Q: The target is a MarR family DNA-binding transcriptional regulator from Actinomycetes.

Target sequence: MTSEDPGYDSDEVDALVASWSRERPDVDVSSLEIWSRVWRLSQILSGVRAGAYQEHDLAVWEFDVLSALRKLGLPYRASVGQLMRDNHVTSGTMTNRVDRLAERQFVRRRPDPHDRRSVLVELTAAGRERVDGALSSLARAEARMLAGIDEADRRVLQDRLRALLASQDGDE

Starting binder: NKLDVYAFFDLKSLLDEAEADGDEEAARALRREIEALAARNPLIREAWEKGEGNPEYFRRLNEWVDQ

Folding the sequences together gives this model.
Amino acid sequence: MTSEDPGYDSDEVDALVASWSRERPDVDVSSLEIWSRVWRLSQILSGVRAGAYQEHDLAVWEFDVLSALRKLGLPYRASVGQLMRDNHVTSGTMTNRVDRLAERQFVRRRPDPHDRRSVLVELTAAGRERVDGALSSLARAEARMLAGIDEADRRVLQDRLRALLASQDGDE
Amino acid sequence: NKLDVYAFFDLKSLLDEAEADGDEEAARALRREIEALAARNPLIREAWEKGEGNPEYFRRLNEWVDQ
């Protein structure tokens, strides 16, 4: 199978690379084979994930807060400061988001027994049920996206993406 | 088409965030973009108009995409 067999499993990135190779034969555009596909898949995945949460009447920002609490384990509590860092938002933004989630009864505020002037945010049973359902729908949607790639190739892909990601973090 | 559904959910996510953050100018612009998609696709229009609090409309979009 050569790259010159255009009728076999070609996609929009194959067309993009062919066009640039023709218009700029002086430039090695082979990296587009990887990065153009990563870019397009990232955009599709953003929509797929948002759609999975909407099946459970959750906005993406709601899932982000609830999942931050859920992944901590019992008793699913965190300070506003911890939530701010995990979600990368300001104090005012997180306080407002906690208020809105409390109105939906997905979280509640609890006094900190070790500091009476601070409060902890705790995931409720209703909030846990909601975020667990959304995570299950997300996992199914992502599994469907991978259905055409067998287990061996998925493992290779995982390893290469891990290496690429690690090479970016090494510059910190 | 299927790409419009993905775009709709992505724009909806951005709108939800803008509304949560009180960014009214961004919210208005995002609603305008969503309405353009809705004009082109009856299933998107139905989800946009009826889906808030009624997640079955969003599930129908996802099922359509998965065909």

A: All structures and binding effects described here come from calculation rather than measurement.

Q: What does F9Y/S13K/N62S do to the starting binder?

A: It ranks far lower in the prediction. Originally, F9 in binder helix 1 lies against target G47, A50, G51 and Q54, S13 meets target V60, and N62 in helix 4 hydrogen-bonds to target E55 and the G51 backbone. The variant has no reliable placement, and the loss cannot be assigned to any one substitution. The starting binder remains the working design.

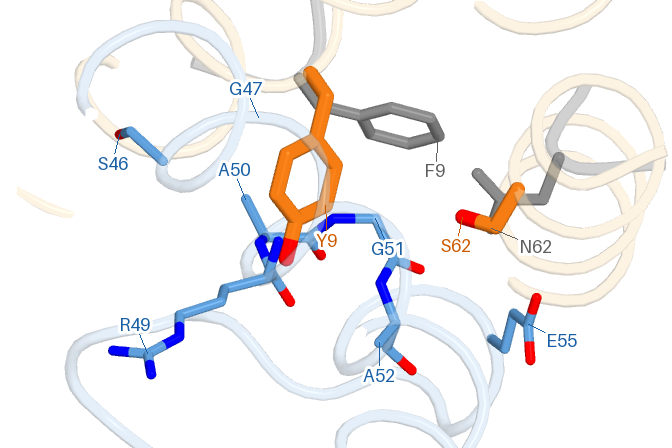
F9Y and N62S laid onto the earlier pose near target G47, A50, G51 and E55, with old side chains gray, new ones orange and target residues blue. These views use one predicted model apiece and draw its polar contacts as dashes; some don't hold up in repeat predictions, and the text doesn't count them.

Q: What about F58Q, in helix 4?

A: The calculation strongly disfavors it. Binder F58 rests against target Q54, and with glutamine the complex becomes uncertain. A flexible polar side chain probably cannot replace the broad ring, which may also support the binder's own fold.

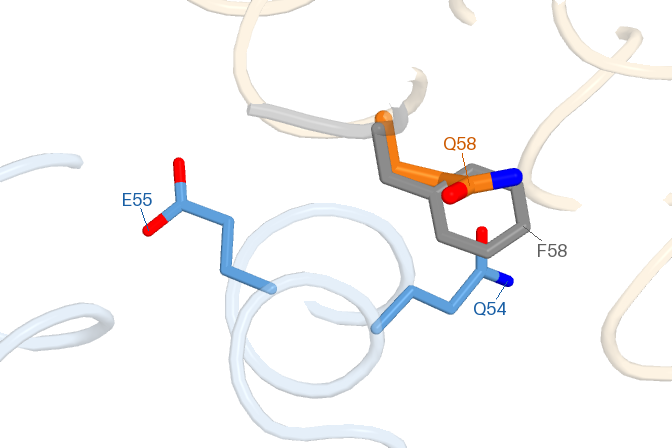
F58Q beside target Q54 and E55.

Q: How does A20F, in helix 1, fare?

A: Computed binding goes down sharply. Binder A20 touches target W61 and makes a backbone hydrogen bond to target N96. The much larger ring may be awkward to accommodate, though there is no dependable structure to confirm that.

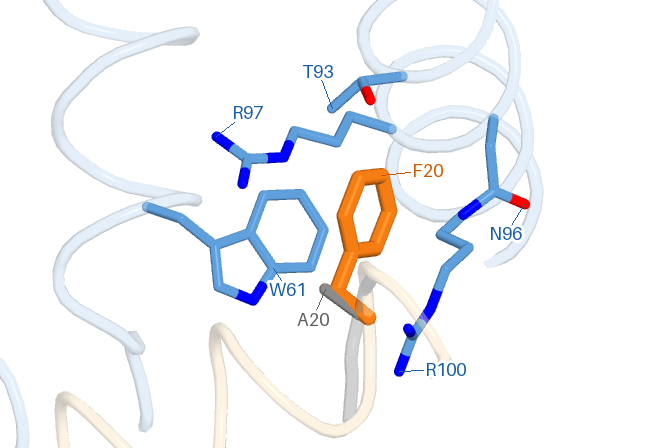
A20F laid onto the earlier pose, among target W61, N96, R97 and R100.

Q: And G53F, in a binder loop?

A: It comes out behind in the prediction. The glycine only grazes target D57, and the variant's position on the target is unclear. Glycine allows backbone shapes that other residues resist, so the cost may arise within the loop.

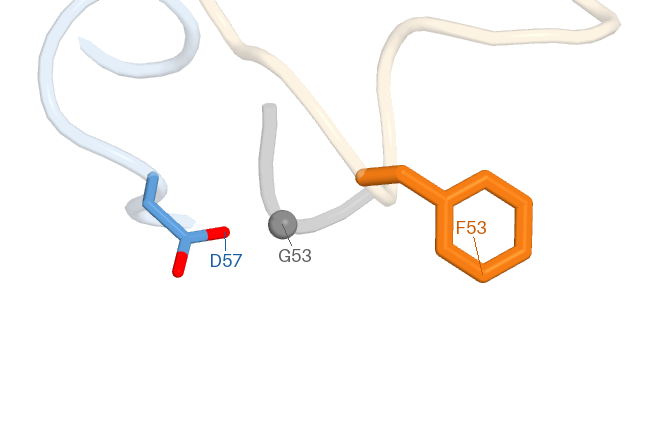
G53F near target D57.

Q: What happens with F9L?

A: This variant ranks far lower. The binder's F9 ring covers a stretch of target helix where G47 and G51 leave the backbone exposed. Leucine gives no trustworthy arrangement, which suggests that being hydrophobic is not enough on such a flat surface.

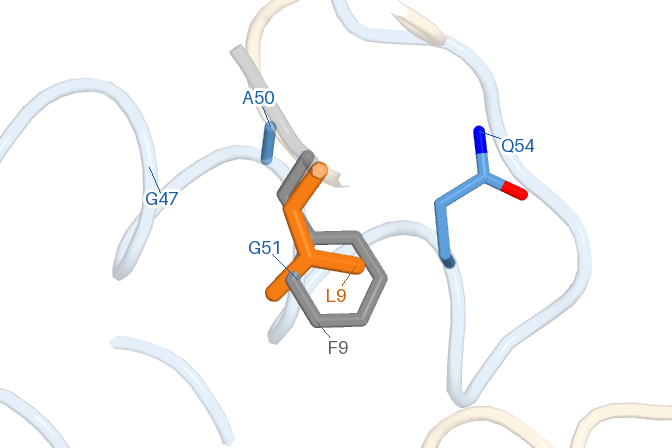
F9L laid onto the earlier pose, facing target G47, A50, G51 and Q54.

Q: And F9V?

A: It too is heavily disfavored by the calculation. No clear binding geometry emerges. Valine is short and branches close to the backbone, so it plausibly cannot cover the target surface from G47 to Q54 as the ring does.

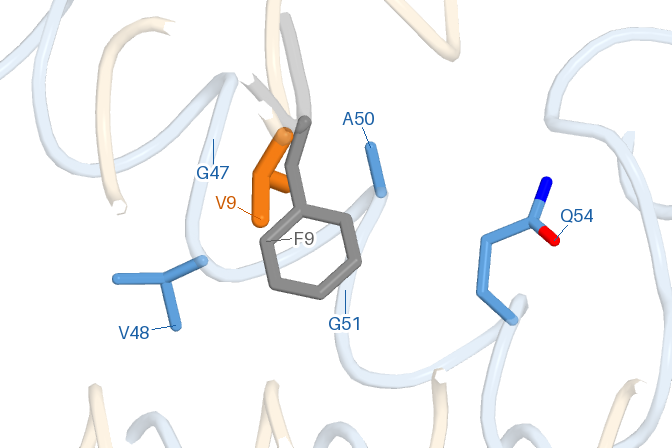
F9V laid onto the earlier pose, facing target G47, V48, A50, G51 and Q54.

Q: How does A20F/P55S/D66R compare with the working design?

A: Computed binding goes down. Binder F20 reaches target W61, N96, R97 and R100, so the ring can fit, but the backbone hydrogen bond to N96 is gone. In helix 4, S55 keeps proline's contact with target E55 and adds a hydrogen bond to its backbone. D66R trades a salt bridge to target R144 for one to E55, leaving two positive charges close together. That repulsion may contribute, but the substitutions' effects are mixed together.

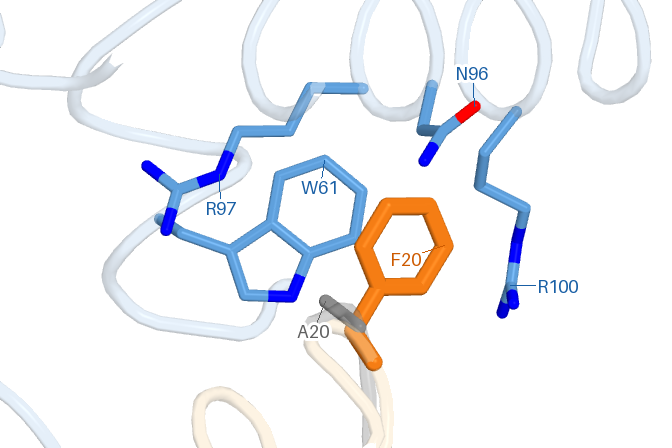
A20F with target W61, N96, R97 and R100.

Q: What does E19S do in helix 1?

A: The ranking is essentially unchanged. Both glutamate and serine sit at the fringe of target R100, so this charge seems to matter little. The working design keeps E19.

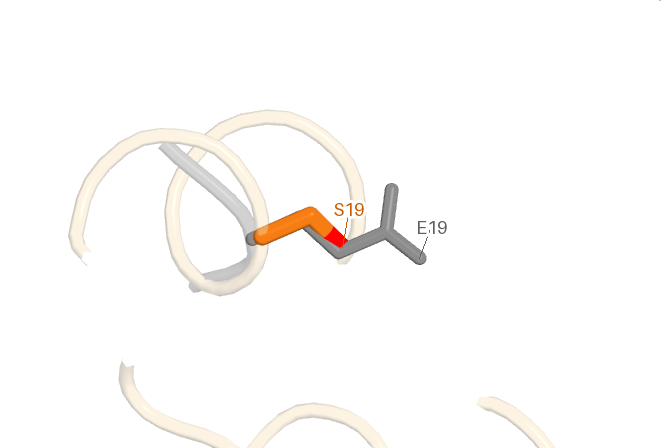
E19S, with no target residue close enough to be drawn.

Q: What about A20Q?

A: It falls far behind in the prediction. Alanine's compact contact with target W61 gives way to an unresolved complex. A long, polar side chain may be a poor partner for that aromatic surface.

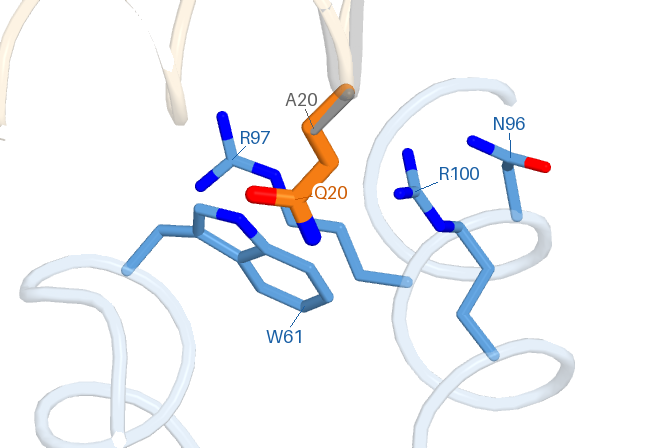
A20Q laid onto the earlier pose, among target W61, N96, R97 and R100.

Q: How does F58H do?

A: It ranks lower. Whether histidine retains the contact with target Q54 is unknown, because the binder cannot be placed reliably. The loss is smaller than with glutamine, hinting that a ring helps here and that a larger, nonpolar one is preferable.

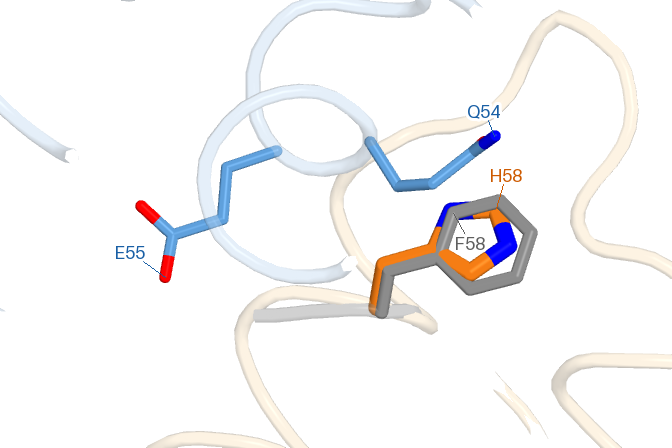
F58H beside target Q54 and E55.

Q: And D10T, in helix 1?

A: Computed binding goes up by a large margin. Aspartate hydrogen-bonds to target S46, while threonine keeps that bond and adds one to the backbone of target G47. Its hydroxyl can donate a hydrogen bond, which a charged carboxylate cannot, and a neutral group is probably easier to bury against this helix. D10T enters the working design.

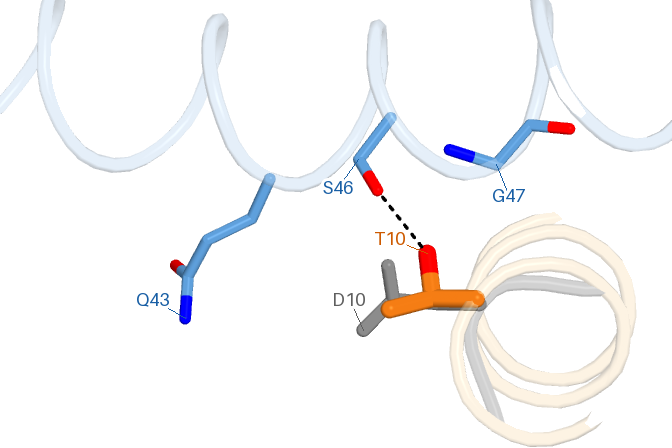
D10T with target Q43, S46 and G47.

Q: With T10 in place, what does A20V do?

A: The calculation favors it. Valine preserves the contact with target W61 and the backbone hydrogen bond to N96, and also nestles against target R97 and R100. Arginine has a hydrocarbon stem that can suit a nonpolar neighbor. Given the phenylalanine and glutamine results, the site seems to reward a modest, nonpolar increase in size. A20V is carried forward.

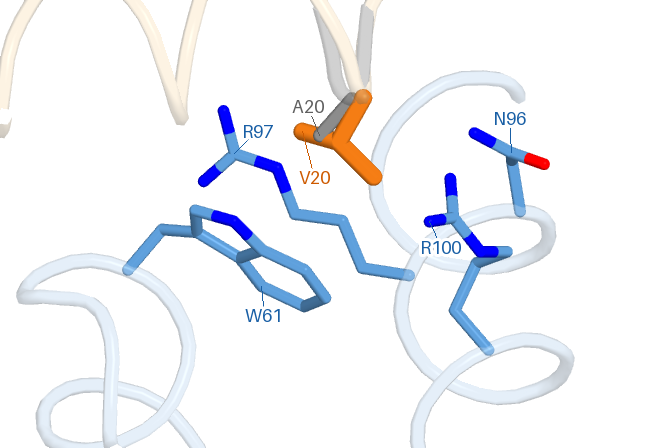
A20V among target W61, N96, R97 and R100.

Q: What is the result for F9S?

A: It ranks below the working design. Serine still touches target G47 and makes a backbone hydrogen bond to Q54, but leaves A50 and G51 uncovered. Elsewhere, binder D16 loses its hydrogen bond to target Q54, while binder P55 gains contact with target D57. The gains apparently do not repay the loss of the ring. This drop is milder than with leucine or valine, but the background now includes T10 and V20, so the comparison is indirect.

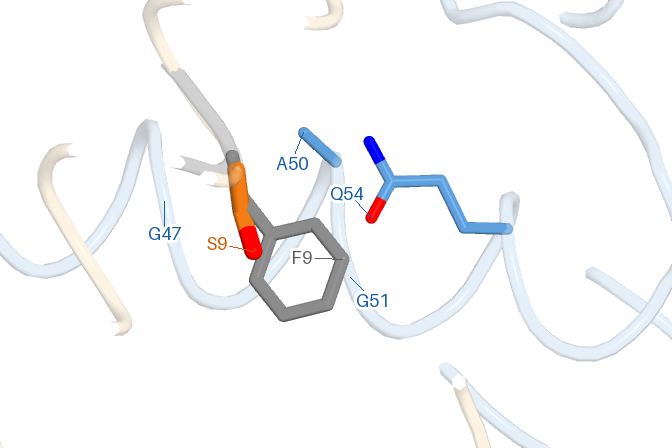
F9S facing target G47, A50, G51 and Q54.

Q: What about R59K, in helix 4?

A: The prediction is about level. Either side chain leans on target E55 and offers a positive charge near that acid, which may explain the tie. R59 stays.

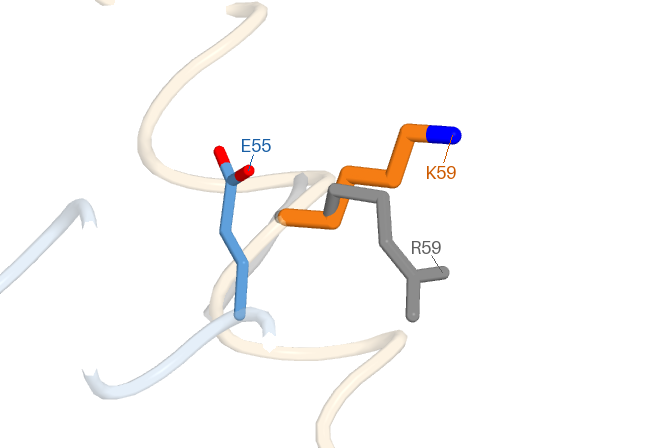
R59K beside target E55.

Q: How does Y6L/F9L/K12Q, all in helix 1, turn out?

A: Computed binding drops steeply. Binder L6 keeps tyrosine's contacts with target I44 and V48 and adds G47, whereas L9 retains target G47 and G51 but loses A50 and Q54. Binder position 12 only skims target Q54 either way. Binder L3 also comes away from target I44, as N62 settles against target G51. F9L is a likely contributor, since it is disfavored alone, but the other two substitutions are not isolated.

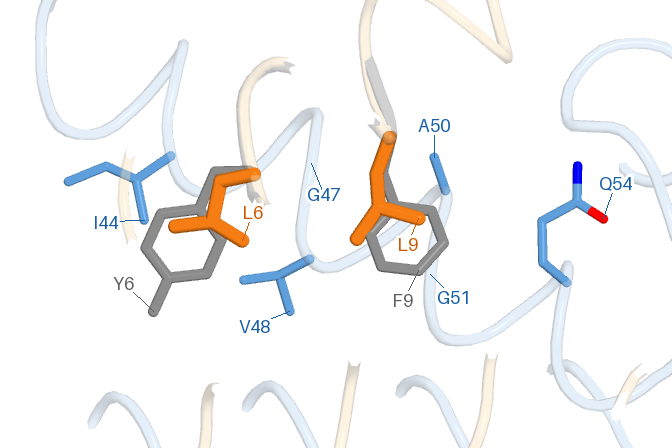
F9L and Y6L with target I44, G47, V48, A50, G51 and Q54.

Q: And S13G/E52Q/N54K?

A: This variant comes out ahead in the prediction, and all three substitutions join the working design. In helix 1, glycine gives up most of serine's contact with target V60. Binder loop positions 52 and 54 have no lasting contact with the target before or after, though nearby P55 now meets target D57. These contacts do not readily explain the gain, and no single substitution can take the credit.

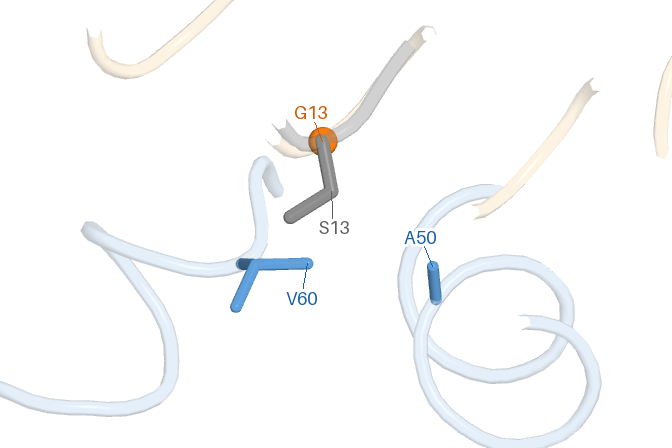
S13G near target A50 and V60.

Q: What does V20A do in this background?

A: It ranks lower, so V20 stays. Alanine keeps the contact with target W61 and the backbone hydrogen bond to N96, but no longer reaches R97 or R100. This supports the inference that valine's extra methyl groups fill useful space.

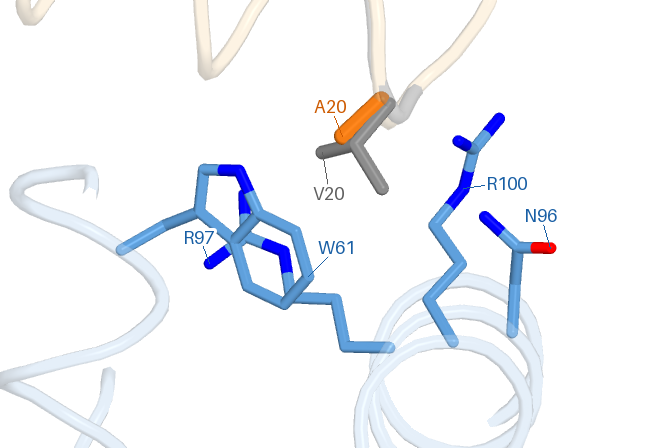
V20A among target W61, N96, R97 and R100.

Q: Which design ranks highest overall?

A: The one carrying D10T/S13G/A20V/E52Q/N54K. Its predicted binding is far better than that of the starting binder, and its interface is modelled with confidence.

Final binder: NKLDVYAFFTLKGLLDEAEVDGDEEAARALRREIEALAARNPLIREAWEKGQGKPEYFRRLNEWVDQ

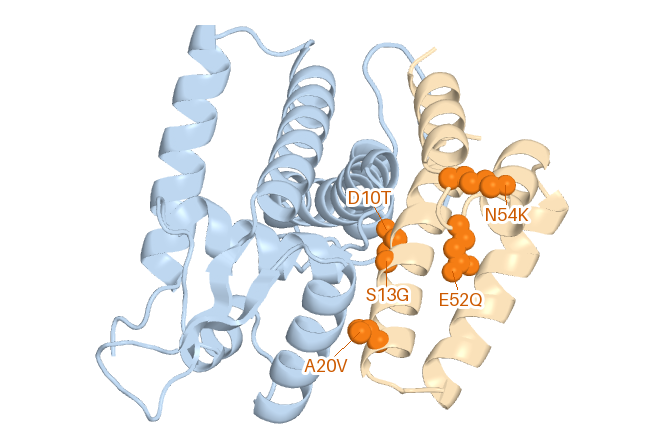
The whole final complex, with the target pale blue, the binder pale orange and side chains that differ from the start as orange spheres.

Q: What does this target want from a binder?

A: In binder helix 1, the predictions favor phenylalanine at 9 over the flat patch around target G47 and G51, threonine at 10 to hydrogen-bond with target S46 and the G47 backbone, and a compact nonpolar valine at 20 against target W61, R97 and R100. In helix 4, they favor phenylalanine at 58 against target Q54.

Other modelled contacts are not tested individually. Binder L3 and Y6 cover the hydrophobic patch at target I44 and V48. Binder D16 hydrogen-bonds to target Q54, and binder N62 to target G51 and E55. The binder's acids pair with target arginines, E17 and D21 with R97 and D66 with R144.

The predictions tolerate serine at binder position 19 and lysine at 59. They argue against giving up the phenyl rings at 9 and 58, putting a bulky or long polar residue at 20, replacing G53 with phenylalanine and, less certainly, bringing a positive charge close to target R144.